Designing a minibinder for a Devosia DUF306 protein

The target is a DUF306 domain-containing protein from Devosia, possibly just one domain of it. The site is a surface of strands and loops bordered by a helix, mixing glycines, polar groups and hydrophobic side chains.

Target sequence: MLSRTLLSLAALALLSIPAAADGDPLADLIGTNWQLAALDGAPVDTKVTSTLVISADSIGGNGGCNTYGGNLAATPDGIDITEVFSTMMACDGLAQEQAFFAALEATDGFAIVDGNLHLLEGDTIVAEFTPGS

The binder has 74 residues, with three helices and a short strand near its end. Starting sequence: DKEREERMRRQLELFVEWAKIALKKLKDPKERRGLKKFIELIEENLDELSKMSFEEIAEWLEKRGDPNFEFVPV

The two are predicted to dock like this:
Amino acid sequence: MLSRTLLSLAALALLSIPAAADGDPLADLIGTNWQLAALDGAPVDTKVTSTLVISADSIGGNGGCNTYGGNLAATPDGIDITEVFSTMMACDGLAQEQAFFAALEATDGFAIVDGNLHLLEGDTIVAEFTPGS
Amino acid sequence: DKEREERMRRQLELFVEWAKIALKKLKDPKERRGLKKFIELIEENLDELSKMSFEEIAEWLEKRGDPNFEFVPV
Repeated sequence: MLSRTLLSLAALALLSIPAAADGDPLADLIGTNWQLAALDGAPVDTKVTSTLVISADSIGGNGGCNTYGGNLAATPDGIDITEVFSTMMACDGLAQEQAFFAALEATDGFAIVDGNLHLLEGDTIVAEFTPGS
Repeated sequence: DKEREERMRRQLELFVEWAKIALKKLKDPKERRGLKKFIELIEENLDELSKMSFEEIAEWLEKRGDPNFEFVPV
């Protein structure tokens, strides 16, 4: 199980199309997975699970109700998340999911702080994640 | 172009992978059938879909998918 997971992550990294130069900050994100903990500084409902899996040129996971995917690219000033798409189911987590997708679309940068992922719009933290499993 | 097409193909393949994981956790039979049909449509038509924009893919799937299950740009 561990070996297959590592091979899958390595394969995704090998499929990365270089939109980025050496020392690409995206390299540290490739193969990571995260669980949403806060939106705009407010803790999320722990009963709703929103996840973020990061690959070389894409993101995805569960937004709260729906499977989603999106494009991930390096930019001169950080990162850009575009073309987010999802299935269209309704459940109790839909409001959190919609806010989460808005935060993804707003993102232009990131930081790792004490092992946690922060997504940034300029200097503002729009989403905070703890490591997923 | 060819680079964009290859990226779209990879995104659709990864989406299907994640959707299959979600399918295992989904309990409602109607939602399970809708998601399963959605996955099948993407897998069976991957070459054609990879050449489209997300808007075109959404319209293509809307015409052919379960009416209670749509693929939408956010």

All structures and binding outcomes here are computed predictions, and none has been measured in an experiment. Substitutions are always in the binder, and each mutant is built on and compared with the running best, initially the starting design.

1. Q: What happens when Arg7 in the first helix goes to Ser and Phe54 in the third to Asn? A: The mutant ranks lower and is set aside. Arg7 lay against target Asp57 and hydrogen-bonded to target Asn71, while Phe54 covered target Glu83 and Phe85. The mutant cannot be placed reliably, so we can only infer that the shorter polar residues lose these contacts.

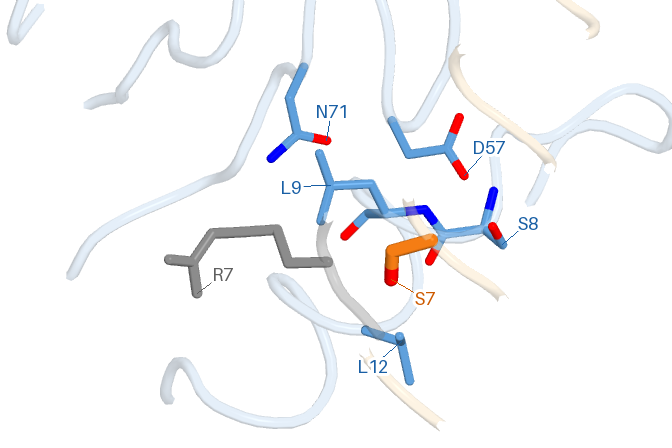
Arg7 to Ser near target Asp57 and Asn71, with the old side chain gray, the new one orange and target residues blue. Only one of the repeated predictions is pictured each time, with dashes for its possible hydrogen bonds; some don't hold up in repeat predictions, and the text doesn't count them.

2. Q: What about Ala19 to Ser and Ala22 to Phe in the first helix, with Glu31 to Ile in the second? A: Predicted binding is weaker. Both alanines grazed target Thr67, and Glu31 rested on target Met89. Phenylalanine may crowd the space near the threonine, but the modelled arrangement is too uncertain to tell.

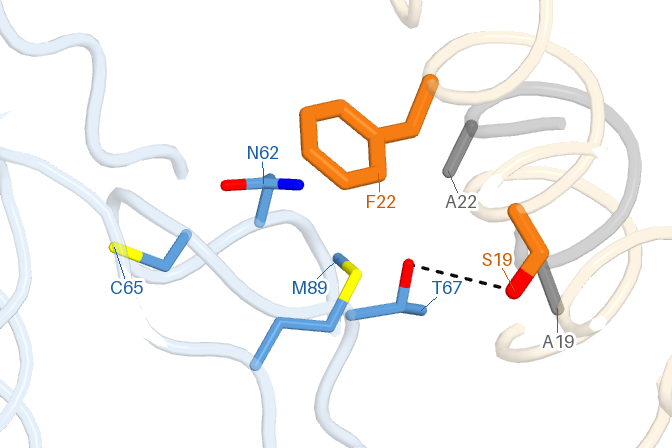
Ala22 to Phe and Ala19 to Ser near target Asn62 and Thr67.

3. Q: How do Val72 to Ser in the strand and Val74 to Tyr at the tip fare? A: The rank is about the same, so the valines stay. Backbone hydrogen bonds to target Ser86 and Val84 persist, which may explain the tolerance. Tyr74 leaves target Phe85 and reaches target Ala102, Glu105 and the Gln98 backbone, without evident benefit.

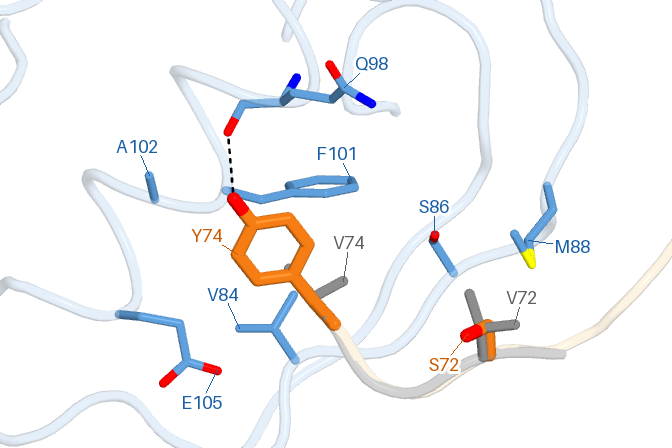
Val74 to Tyr and Val72 to Ser near target Val84, Ser86 and Phe101.

4. Q: What follows from Arg7 to Tyr, Phe15 to Ser and Glu31 to Asp? A: This mutant ranks lower and is dropped. Phe15, in the first helix, sat against target Thr67, Tyr68 and Phe85, a patch serine could hardly cover. However, no dependable complex emerges, and the other two substitutions also alter contact residues.

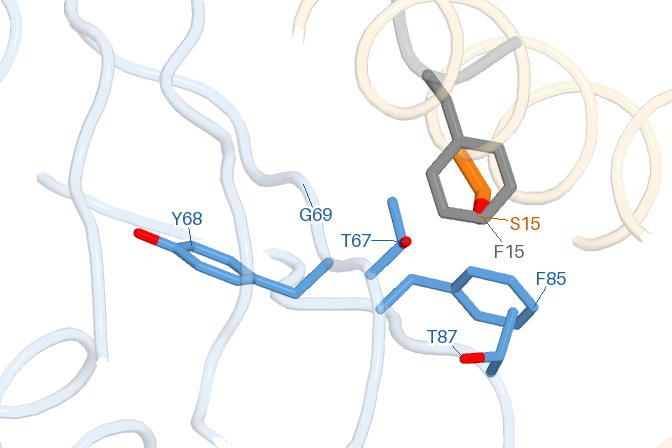
Phe15 to Ser near target Thr67, Tyr68 and Phe85.

5. Q: What does Ala22 to Asp do alone? A: It is predicted to bind far more tightly and becomes the running best. Where alanine only brushed target Thr67, aspartate hydrogen-bonds to both target Asn62 and Thr67. Its short carboxylate appears well suited to their amide and hydroxyl groups.

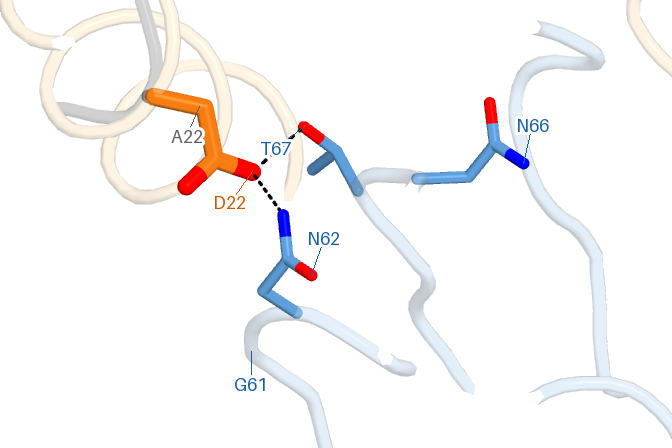
Ala22 to Asp near target Asn62 and Thr67.

6. Q: How about Leu35 to Phe in the second helix and Phe69 to Val in the loop before the strand? A: Predicted binding hardly changes, and neither is kept. Phe35 settles against target Thr87 and Met89, but binder positions 26, 31 and 69 all lose that methionine. Gain and loss may cancel.

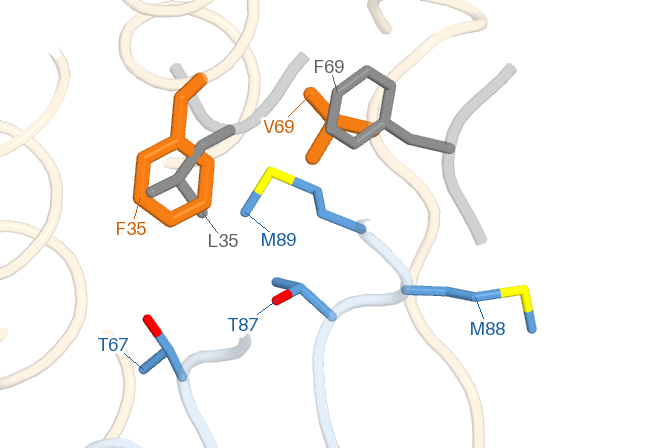
Leu35 to Phe and Phe69 to Val near target Thr87 and Met89.

7. Q: Where do Arg7 to Thr and Phe15 to Pro leave the design? A: It ranks far lower. Thr7 hydrogen-bonds to target Asp57, but binder positions 7 and 11 lose their bonds to target Asn71. Pro15 touches target Tyr68 and Gly69 while giving up Thr67, Phe85 and Thr87. Lacking a backbone amide hydrogen, proline may also distort the helix.

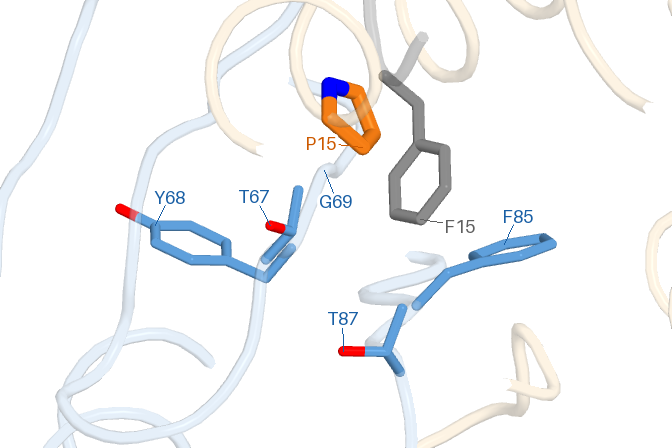
Phe15 to Pro near target Tyr68, Gly69 and Phe85.

8. Q: What comes of Trp18 to Asn in the first helix and Glu70 to Leu just before the strand? A: The mutant ranks far higher, and both carry forward. Tryptophan touched target Val53, Ile59, Gly60 and Gly61, and asparagine keeps only the last. Leu70 stays against target Met88, without the earlier backbone bond. Binder Gln11 gains a hydrogen bond to target Ser58 and binder Leu14 reaches target Ser55, though Arg7 loses its bond to target Asn71. Removing bulk may let the helix settle, or leucine may suit the methionine better; the two are not separated.

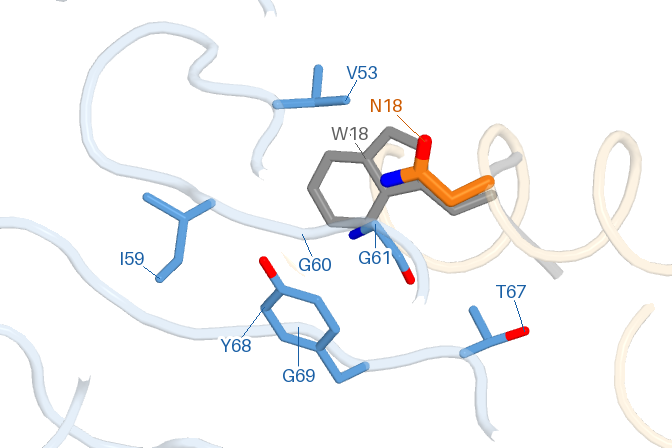
Trp18 to Asn near target Val53, Ile59, Gly60 and Gly61.

9. Q: What if Phe15 goes to Met and Val74 to Ala? A: The mutant is predicted to bind more weakly and is dropped. Both positions lose target Phe85, and binder Gln11 trades its bonds to target Ser58 and Asn71 for one to the target Gly70 backbone. Poorer cover of the target's aromatic ring is a plausible cause.

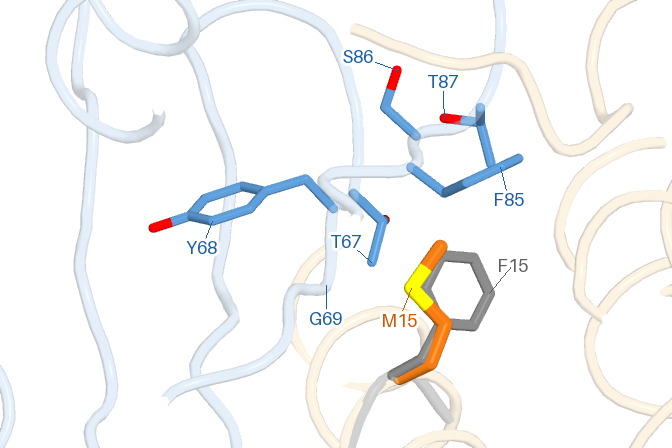
Phe15 to Met near target Thr67, Tyr68, Phe85 and Ser86.

10. Q: How does Asn18 to Gly with Glu31 to Gln compare? A: It ranks far lower. Gln31 still rests on target Met89, but Gly18 loses target Gly61, and binder Gln11 loses its bond to target Ser58. Glycine is flexible and may loosen the first helix.

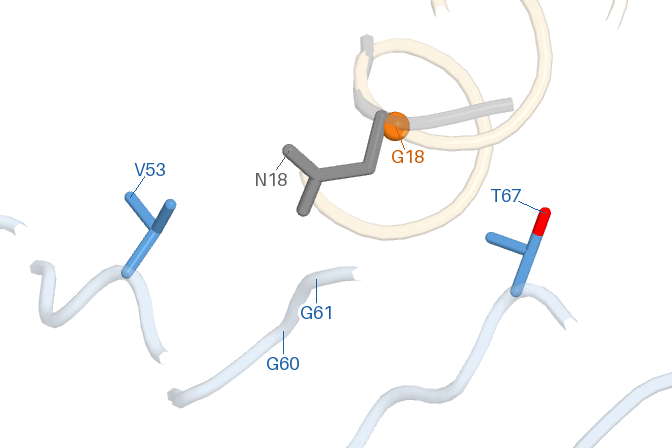
Asn18 to Gly near target Gly61 and Thr67.

11. Q: What is the effect of Val72 to Leu and Val74 to Ile? A: The rank holds about level, and the running best stands. The backbone bonds remain, as does packing with target Val84, Phe85, Met88 and Phe101. The extra carbons find no new partners.

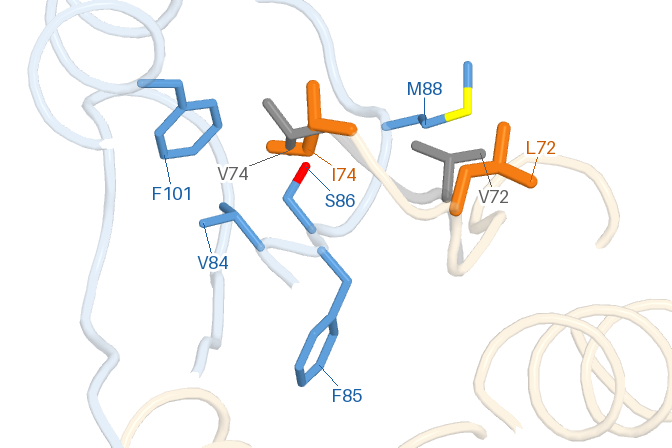
Val74 to Ile and Val72 to Leu near target Val84, Met88 and Phe101.

12. Q: And Glu31 to Gln by itself? A: Predicted binding is essentially unchanged, and the substitution is not kept. Acid and amide both lie against target Met89. This points to Gly18 as the likely source of the large drop in mutant 10.

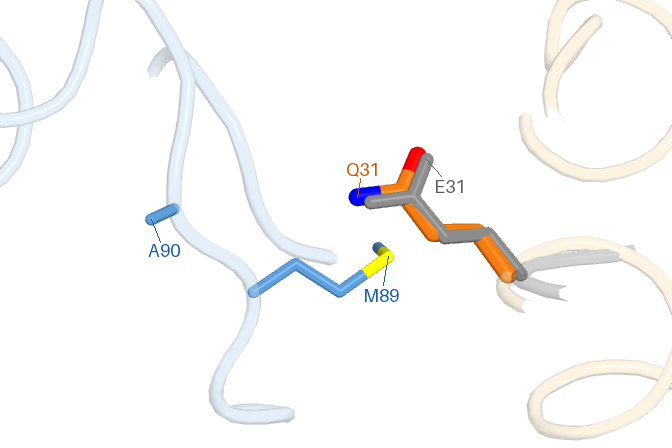
Glu31 to Gln near target Met89 and Ala90.

13. Q: What happens when Phe15 to Ile accompanies Glu31 to Gln? A: The pair ranks higher and gives the new running best. Ile15 exchanges target Thr67, Tyr68 and Phe85 for Gly69, and Gln31 hydrogen-bonds to the target Ala90 backbone. Binder Phe71 and Val74 gain target Ser86 and Glu105, respectively. Since Gln31 alone was neutral, isoleucine probably contributes, perhaps by shifting how the binder sits.

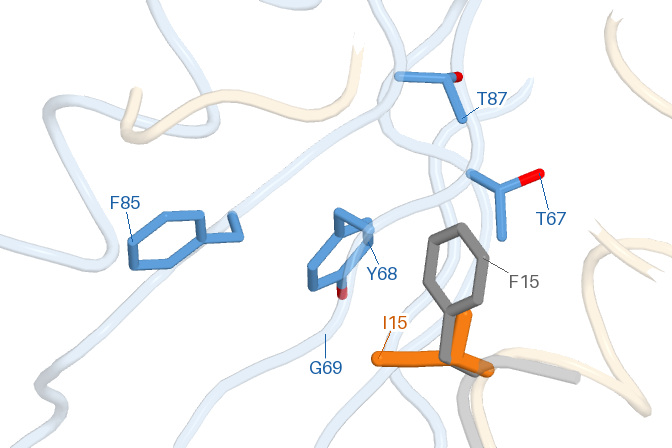
Phe15 to Ile near target Tyr68, Gly69 and Phe85.

14. Q: How do Ile15 to Phe and Phe54 to Leu fare? A: They rank about the same and are not adopted. Phe15 covers target Thr67, Tyr68, Phe85 and Thr87, and Leu54 keeps target Glu83 and Phe85. Possibly offsetting this, Gln31 loses its bond to target Ala90, and binder Phe38 loses target Thr87.

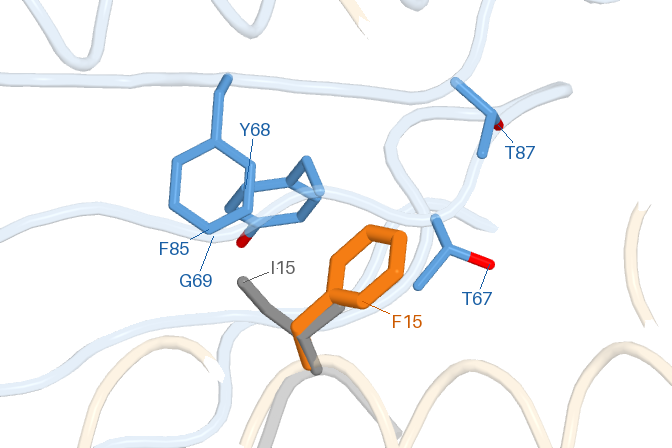
Ile15 to Phe near target Thr67, Tyr68 and Phe85.

15. Q: What about Ile15 to Phe and Phe54 to Leu with Phe38 to Met in the second helix? A: This mutant is predicted to bind more tightly, and all three are kept. Positions 15 and 54 have the same partners as in mutant 14, but Met38 holds the contact with target Thr87 that Phe38 lost there. As the only sequence difference, methionine seems responsible, perhaps because its flexible chain fits alongside Phe15 better than a second ring.

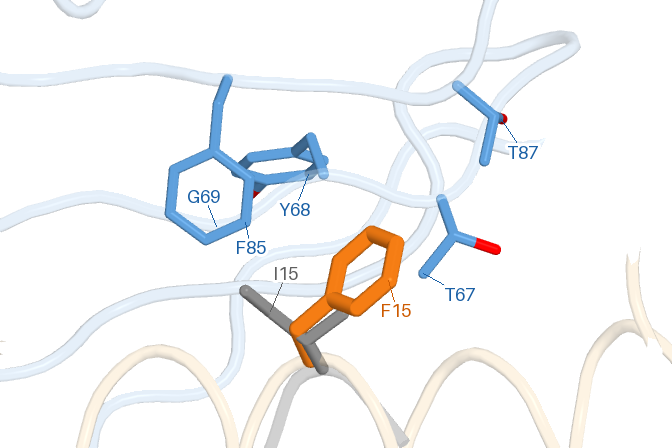
Ile15 to Phe near target Tyr68, Phe85 and Thr87.

16. Q: What do Asn18 to Leu and Val72 to Ser bring? A: The rank barely moves, and neither is kept. Leu18 swaps target Gly61 for Val53 and Gly60, apparently an even trade. Ser72 preserves the backbone bond to target Ser86 and the contact with target Met88.

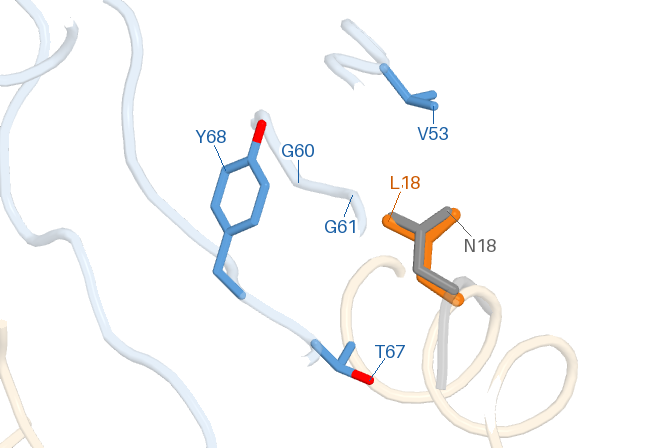
Asn18 to Leu near target Val53, Gly60 and Gly61.

The overall best is mutant 15, which ranks far higher than the start and has a confidently predicted interface. It carries Trp18 to Asn, Ala22 to Asp, Glu31 to Gln, Phe38 to Met, Phe54 to Leu and Glu70 to Leu.

Its sequence: DKEREERMRRQLELFVENAKIDLKKLKDPKQRRGLKKMIELIEENLDELSKMSLEEIAEWLEKRGDPNFLFVPV

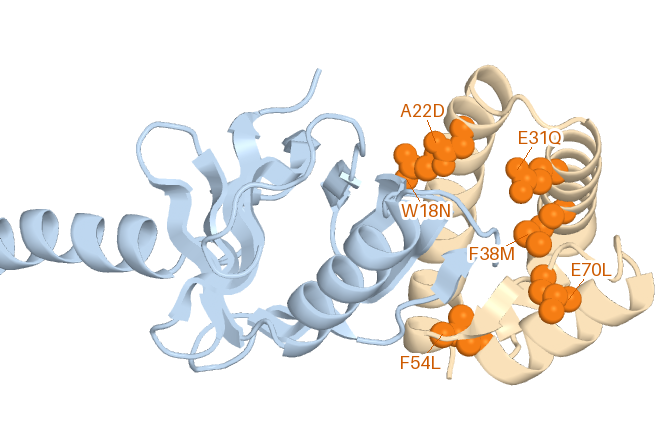
The final complex, with the target pale blue, the binder pale orange and side chains that differ from the start as orange spheres.

The predictions favor a binder that lays its first helix across the target's strands. The clearest preference is aspartate at 22, hydrogen-bonding to target Asn62 and Thr67. Position 18 suits a medium side chain, asparagine or leucine, and position 15 takes isoleucine or phenylalanine, the latter best with methionine at 38. Binder Arg7, Arg10 and Gln11 supply polar partners around target Asp57, Ser58 and Asn71.

Along the target's edge from Val84 to Met89, the predictions favor backbone pairing through binder positions 70, 72 and 74, the last two tolerating varied side chains. Hydrophobic residues at binder positions 26, 38, 54, 69 and 71 cover target Phe85, Thr87 and Met89. Glycine at 18 and proline at 15 look most worth avoiding, followed by combinations that strip cover from target Phe85 or hydrogen bonds from target Asn71, though all these warnings come from mutants with several substitutions.